# Mutating a nanobody against Fusobacterium thioredoxin

A phenylalanine on one of the target's helices caught the eye first, with the nanobody's CDR2 loop gathered around its ring. That target was thioredoxin, a small redox protein, from Fusobacterium. Every structure and binding effect described here was predicted by computation, not measured.

The target sequence: MSSLINLNEITFKEEVINNKGIVIVDFWAEWCGPCKVLAPILEEISEEGKVKIYKVNVDENPSLAGQFGIKSIPTMVVFENGIRVDQVVGLRPKEEIKEKLAAY

The starting nanobody: QVQLQESGGGLVQPGGSLRLSCAASGTNFSFNQFGWYRQAPGKERELVASIIIEVLPTYAESVEGRFTISRDNVKNTLYLQMNSLKPEDTAMYYCRDENTGSWGQGTQVTVSS

Structure prediction before any mutation:
Amino acid sequence: MSSLINLNEITFKEEVINNKGIVIVDFWAEWCGPCKVLAPILEEISEEGKVKIYKVNVDENPSLAGQFGIKSIPTMVVFENGIRVDQVVGLRPKEEIKEKLAAY
Amino acid sequence: QVQLQESGGGLVQPGGSLRLSCAASGTNFSFNQFGWYRQAPGKERELVASIIIEVLPTYAESVEGRFTISRDNVKNTLYLQMNSLKPEDTAMYYCRDENTGSWGQGTQVTVSS
Repeated sequence: MSSLINLNEITFKEEVINNKGIVIVDFWAEWCGPCKVLAPILEEISEEGKVKIYKVNVDENPSLAGQFGIKSIPTMVVFENGIRVDQVVGLRPKEEIKEKLAAY
Repeated sequence: QVQLQESGGGLVQPGGSLRLSCAASGTNFSFNQFGWYRQAPGKERELVASIIIEVLPTYAESVEGRFTISRDNVKNTLYLQMNSLKPEDTAMYYCRDENTGSWGQGTQVTVSS
């Protein structure tokens, strides 16, 4: 029920790789309880307007998840100007996420 | 210390093929994004192709359909397969670690009859 947009391989390239800013991609699945706790935190951060945040459902996109090395969910992958700069495993408090983003 | 070493350049006739290699060390090869660039005499260095994961390569319009970028994370080696080469592909070719900004020393590709 998140308002954040889910990506597939095609839209991933357009929205993440071709993006000239800071992008977070949240790898998740419907069965993942901690993913549901993270989603409203990411919605709050997205509403602040400083970063773009997208989601990738790992059951729908196993190739993307596998090639990025996603071993557990939730995992947030951070891109700066289309380049992967960080990968954060697990649920994190809002302020920890914002603190990491301030470095970019 | 990141070290990138290109190889595989040479002289080839129009329509021919070459495969460039870039051996990498001192870098997080499987995590980082890599690209191939080229610089012709008197021109600015331009992006030719880049890759983060195998399903997401990117190509310049001028080489799309003719060049293929790939990577081998076991050998820490980046490749550029160049087919249907044209005289305008003549340039010094460089690999780059896009996360660190490090460059190789380059390998010359010359396409001439």

Numbering runs sequentially along each chain, without an antibody scheme. In the starting model, the binder's CDR2 lay against target Phe68 and neighbouring helical residues, while Phe31 of CDR1 and Asn99 of CDR3 met the target strand around Arg84. Each candidate was built on the baseline, the best design so far, and replaced it only if predicted to bind better.

## S30I

Judged against the baseline, S30I conferred greatly diminished predicted binding. Ser30, in CDR1, had only grazed target Arg84, and the isoleucine candidate could not be placed reliably. So slight a contact did not explain the loss, although a bulky, branched side chain may have disturbed the loop.

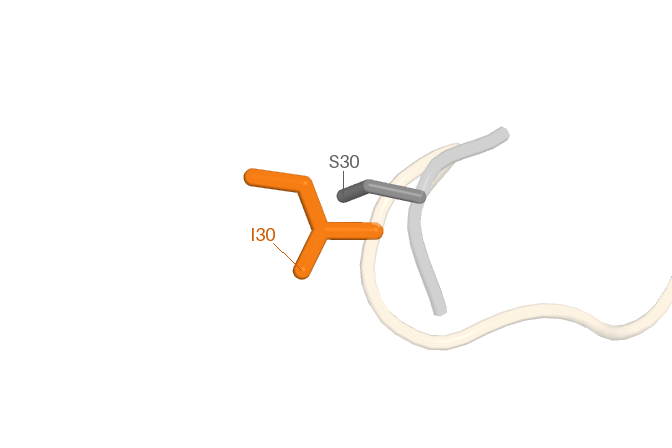
S30I, with no target residue near enough to draw; close-ups show old side chains in gray, new ones in orange and target residues in blue. In every panel, a dashed line is a polar contact in that particular model; the discussion ignores those that don't recur across predictions.

## P57T

P57T came out as affinity-enhancing in the prediction. Pro57, in CDR2, had scarcely reached target Lys13, whereas Thr57 hydrogen-bonded to it through the binder's backbone. Proline lacks an amide hydrogen and restricts the chain, so removing it plausibly made that bond possible. Thr57 joined the baseline.

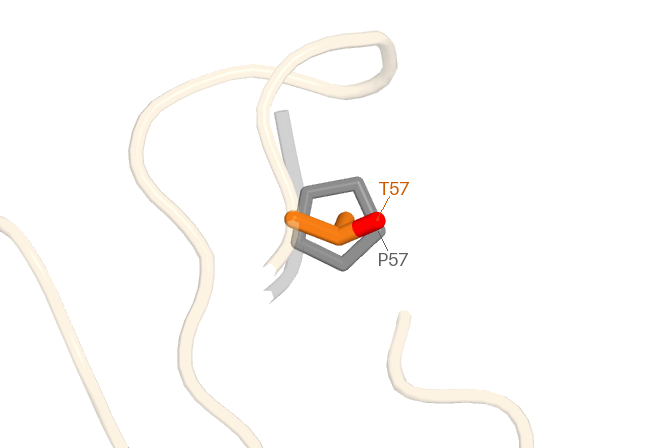
P57T, with no target residue close enough to be drawn.

## I53V and E98L

Together, I53V and E98L appeared to boost predicted binding. In CDR2, Val53 rested on target Gln67 and Phe68 as isoleucine had. In CDR3, Leu98 only brushed target Ile83, like the glutamate before it. The contacts offered no explanation, and neither mutation could be credited alone. Both were kept.

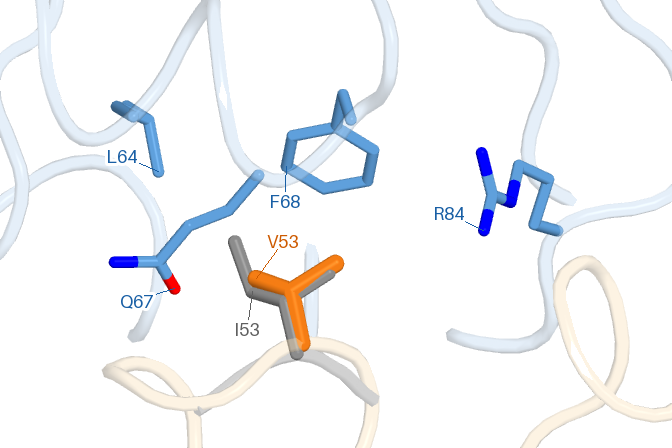
I53V beside target Leu64, Gln67, Phe68 and Arg84.

## V53T

With V53T, the model suggested a binder likely looser than the baseline. Thr53 kept valine's contacts and added a hydrogen bond to target Gln67, and binder Leu98 settled onto target Ile83. But binder Glu54 and Val55 lost their backbone bonds to Gln67, and Val55 left target Glu9. The new hydroxyl seemed to cost more than it supplied.

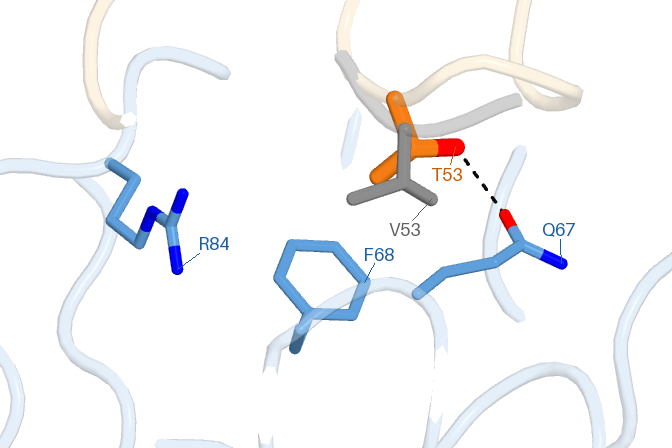
V53T beside target Gln67, Phe68 and Arg84.

## V55L

Carrying V55L, the binder was predicted to bind better than the baseline. Val55, in CDR2, had touched target Glu9 and Gln67, with a backbone bond to the latter. Leucine preserved all this and also reached target Ser63 and Leu64, its extra length probably filling space between the helices. It was carried forward.

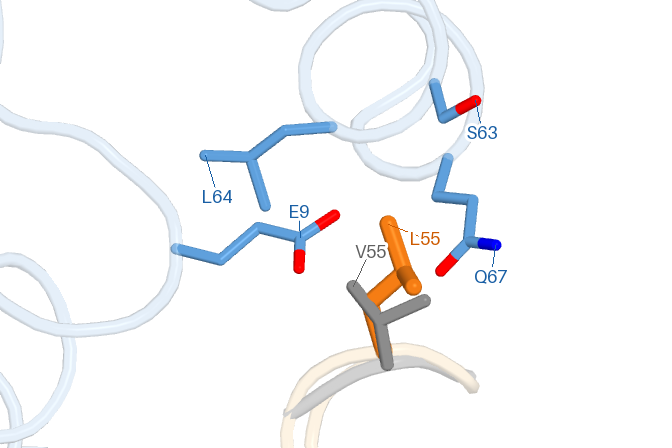
V55L among target Glu9, Ser63, Leu64 and Gln67.

## I52D

Introduced into CDR2, I52D gave a severely compromised predicted affinity. Ile52 had nestled against target Ile17 and Phe68, while the aspartate candidate had no dependable binding pose. Burying a charge against such oily side chains is costly, which was the likely problem.

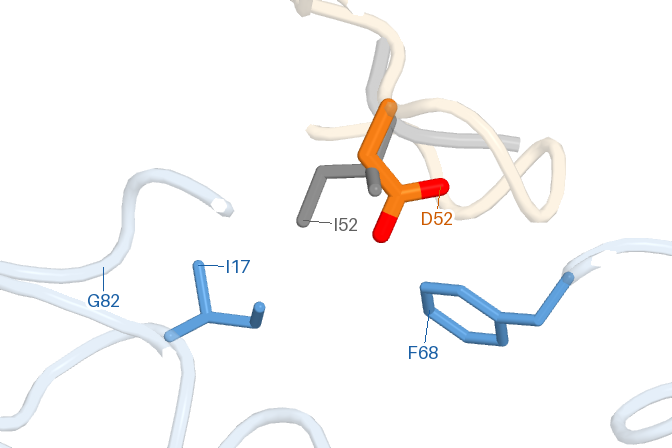
I52D, laid onto the earlier design's pose, beside target Ile17, Phe68 and Gly82.

## L55G, L98F and N99Y

Against the baseline, L55G, L98F and N99Y conferred far weaker predicted binding, and no convincing complex emerged. Glycine removed the leucine that lay between the target's helices. The aromatic rings replaced Leu98, which had skimmed target Ile83, and Asn99, which had leaned on Ile83 and bonded to the Arg84 backbone. The blame could not be divided.

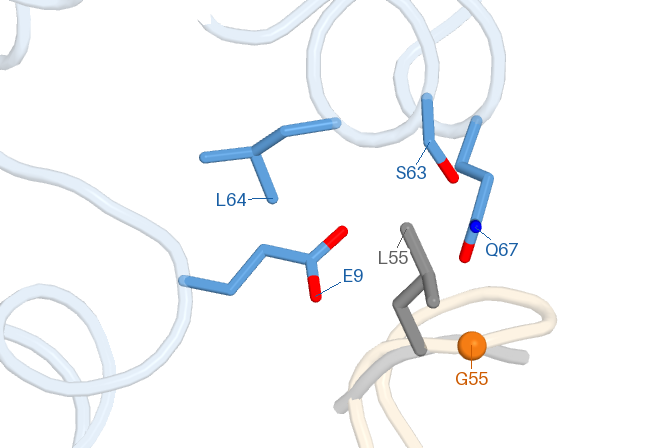
L55G beside target Glu9, Ser63, Leu64 and Gln67.

## I52L, V53I and E54P

The combination of I52L, V53I and E54P was predicted to be affinity-enhancing. Leu52 kept target Phe68 and exchanged Ile17 for Phe79 and Arg84. Ile53 retained Gln67 and Phe68, and Pro54 lay against Gln67 in place of glutamate's backbone bond.

Elsewhere, binder Leu56 gained target Ile17 and left Leu64, while binder Gln33 lost its bonds to the backbone of target Gly82 and Arg84. Better nonpolar packing may have outweighed the lost bonds. All three mutations entered the baseline together.

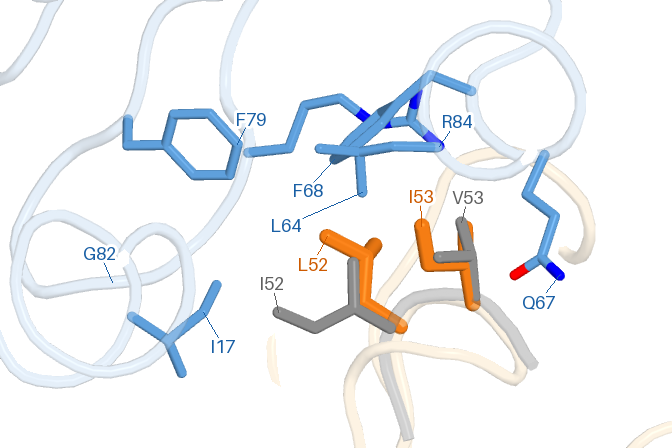
I52L and V53I among target Ile17, Leu64, Gln67, Phe68, Phe79, Gly82 and Arg84.

## I53H

I53H appeared to compromise predicted binding badly. Ile53 had sat on target Gln67 and Phe68, but with histidine the model found no trustworthy arrangement. Taken with the threonine result, this suggested that the position suited an aliphatic side chain better than a polar one.

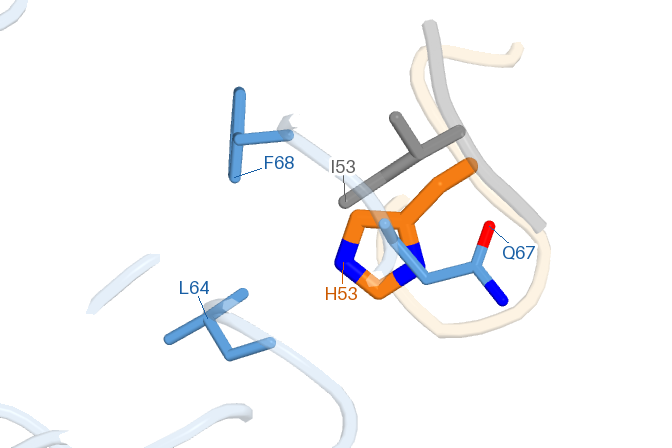
I53H beside target Leu64, Gln67 and Phe68.

## L56I

L56I left the binder likely on par with the baseline, according to the model. Leu56, in CDR2, had touched target Phe12, Lys13, Ile17 and Phe68. Isoleucine held Phe12 and Ile17, trading the others for Leu64. This largely hydrophobic patch apparently accepted either shape, and leucine stayed.

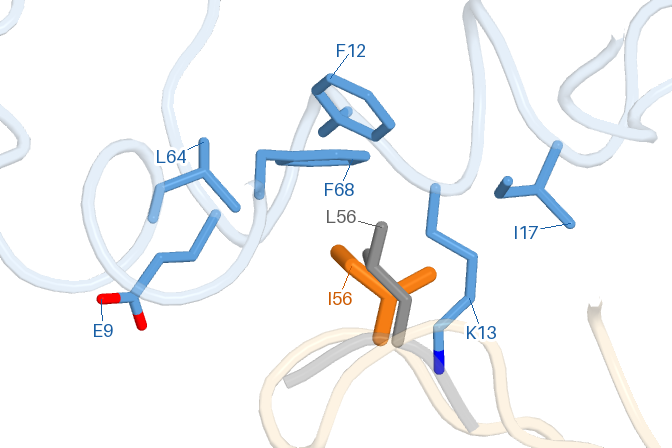
L56I among target Glu9, Phe12, Lys13, Ile17, Leu64 and Phe68.

## L52Y, L55Y and N99K

Carrying L52Y, L55Y and N99K, the binder was expected to bind far worse than the baseline. It could not be positioned with confidence. Tyrosines may have crowded the spaces the leucines had occupied by target Phe68 and Leu64, while lysine brought a positive charge near target Arg84. Any of these could have been responsible.

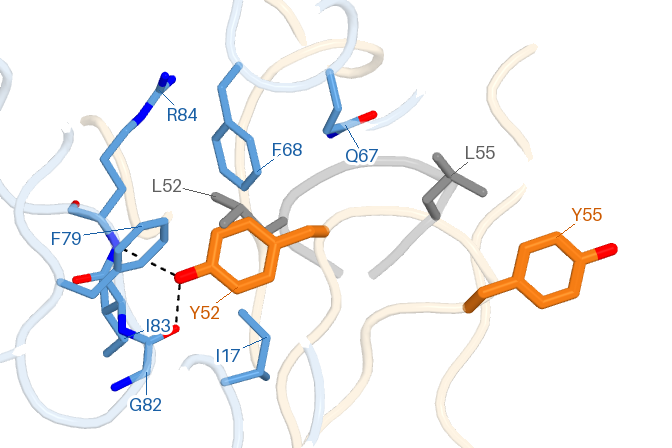
L52Y and L55Y with target Ile17, Gln67, Phe68, Phe79, Gly82, Ile83 and Arg84.

## F31N

Introduced into CDR1, F31N sharply lowered the computed affinity. Phe31 had stretched across target Arg84, Val85 and Asp86, with a backbone bond to Arg84. Asn31 kept only a glancing touch on Arg84, and a new contact between binder Leu56 and target Leu64 did not compensate. The broad ring seemed to anchor this loop to the strand.

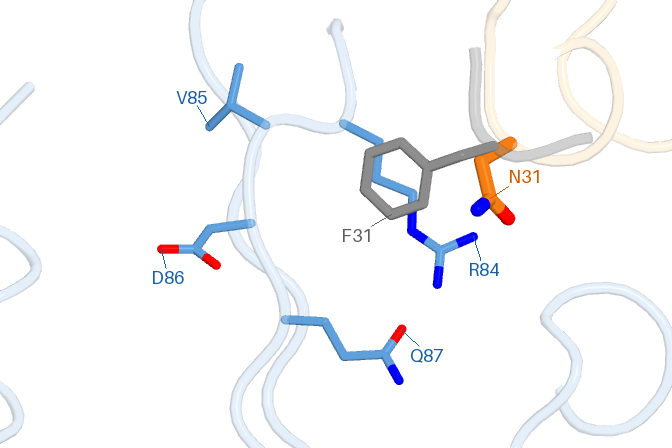
F31N beside target Arg84, Val85, Asp86 and Gln87.

## L52V and P54E

Judged against the baseline, L52V and P54E conferred essentially no change in predicted binding. Val52 kept target Phe68 and took Ile17 in place of Phe79 and Arg84. Glu54 regained its backbone bond to target Gln67, and binder Gln33 again bonded to the backbone of target Gly82 and Arg84. Packing and hydrogen bonding may have traded evenly. The baseline stood.

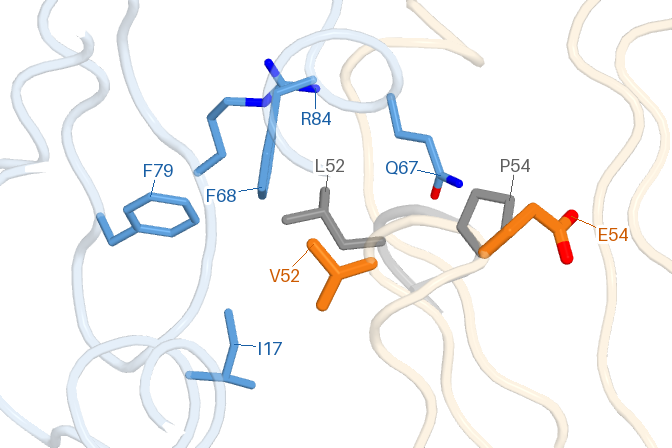
L52V and P54E with target Ile17, Gln67, Phe68, Phe79 and Arg84.

## N28D and I53V

The pair N28D and I53V was modelled as affinity-preserving. Position 28, in CDR1, had no lasting target contact with either side chain. Val53 kept target Gln67 but lost Phe68, while binder Leu56 picked up target Leu64, perhaps offsetting the loss. Neither mutation was adopted.

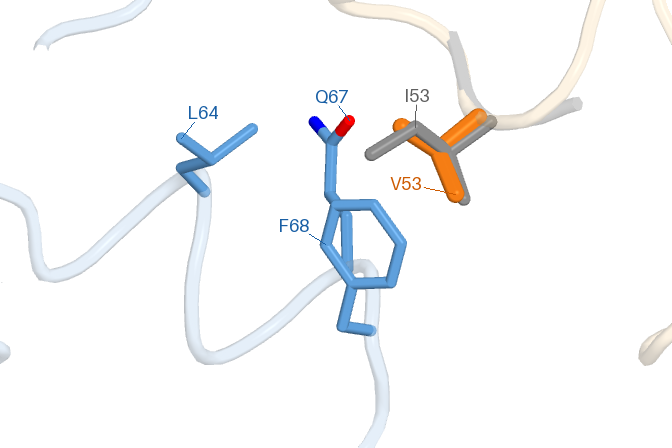
I53V beside target Leu64, Gln67 and Phe68.

## L55W

L55W appeared to weaken predicted binding greatly. Trp55 still touched target Glu9, Leu64 and Gln67 and hydrogen-bonded to Gln67, but leucine's backbone bond and its contact with Ser63 were gone. Binder Pro54 also came away from Gln67. The large indole probably pushed the loop out of its seat.

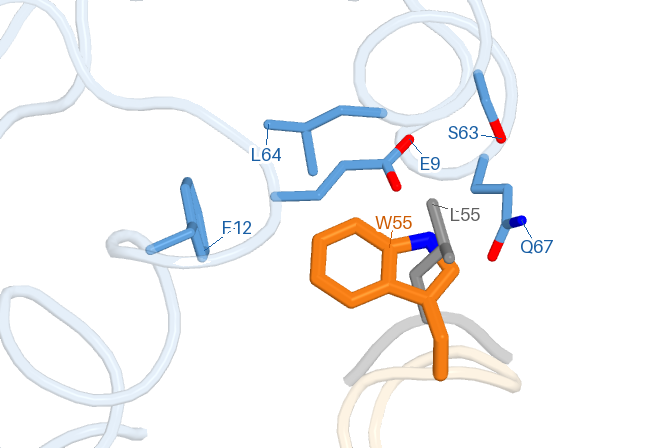
L55W among target Glu9, Phe12, Ser63, Leu64 and Gln67.

## L52F, L55M and N99S

With L52F, L55M and N99S, the model indicated a binder likely much looser than the baseline. Phe52 kept target Phe79 and gained Ile17, but lost Phe68 and Arg84. Met55 reproduced leucine's contacts. Ser99 only grazed target Ile83 and lost the bond to the Arg84 backbone, although binder Gln33 bonded to the backbone there and at Gly82. Positions 52 and 99 were the likelier suspects, but neither was isolated.

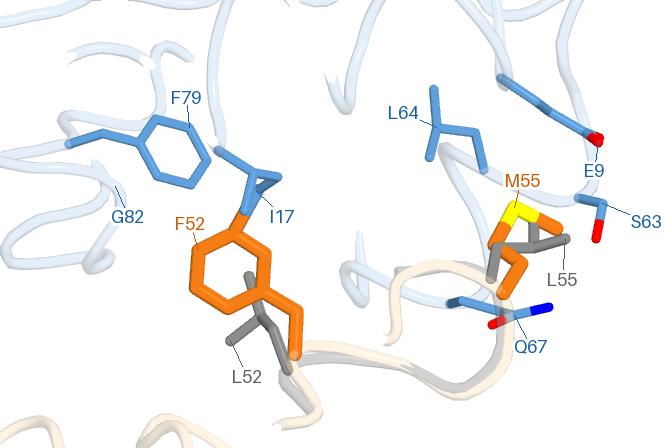
L55M and L52F with target Glu9, Ile17, Ser63, Leu64, Gln67, Phe79 and Gly82.

## N99Y

Carrying N99Y alone, the binder was predicted to bind worse than the baseline. Tyr99 kept target Ile83 and added Val85, and binder Thr58 reached target Lys13. However, asparagine's hydrogen bond to the Arg84 backbone disappeared, and the added packing apparently could not replace it.

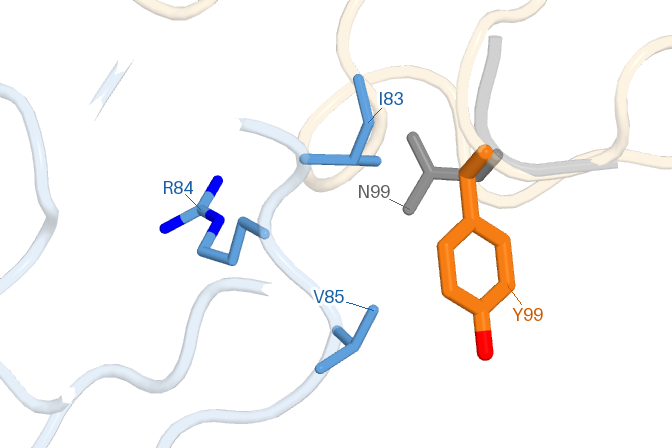
N99Y beside target Ile83, Arg84 and Val85.

## N99W

Introduced at the same position, N99W gave a heavily compromised predicted affinity. Trp99 lay on target Arg84 and Val85, without asparagine's hydrogen bond or its Ile83 contact. Binder Phe31 shifted from target Val85 and Asp86 to Gln87, while binder Gln33 gained a bond to the target's Gly82 backbone. Tryptophan seemed both to sacrifice a useful bond and to displace the CDR1 anchor.

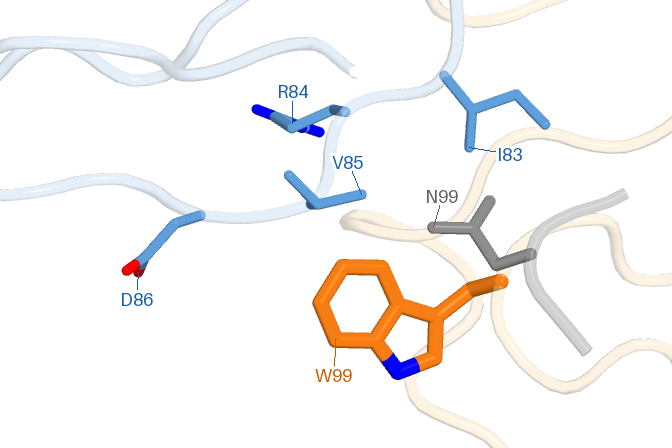
N99W beside target Ile83, Arg84, Val85 and Asp86.

## What the target wanted

The best design carried I52L, E54P, V55L, P57T and E98L, with position 53 back at isoleucine. It had a confidently modelled interface and was predicted to bind far better than the starting nanobody.

Its sequence: QVQLQESGGGLVQPGGSLRLSCAASGTNFSFNQFGWYRQAPGKERELVASILIPLLTTYAESVEGRFTISRDNVKNTLYLQMNSLKPEDTAMYYCRDLNTGSWGQGTQVTVSS

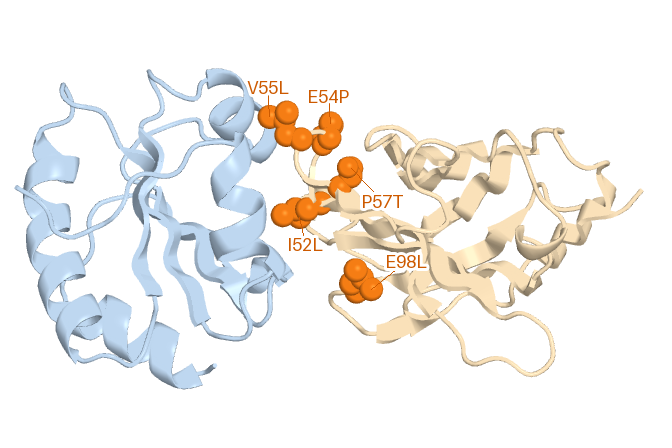
The final complex, with the target pale blue, the binder pale orange and side chains that differ from the start as orange spheres.

On the target's helices, the predictions favored medium-sized aliphatic side chains from CDR2. That meant leucine or a similar residue at binder position 52 against target Phe68, isoleucine or valine at 53 by Gln67, leucine at 55 between Glu9 and Leu64, and leucine or isoleucine at 56 against Phe12 and Ile17. Position 54 accommodated proline or glutamate, while threonine at 57 allowed a backbone bond to target Lys13.

Along the target's strand, they favored binder Phe31 spread over Arg84 to Asp86, and the compact amide of Asn99 bonded to the Arg84 backbone. Binder Leu98 lay against target Ile83, though its own contribution was never isolated.

They argued against isoleucine at binder position 30, a small polar residue at 31, negative charge at 52, polar groups at 53, and large aromatic rings at 55 or 99. In these models, a new contact seldom helped when it came at the expense of the binder's existing fit.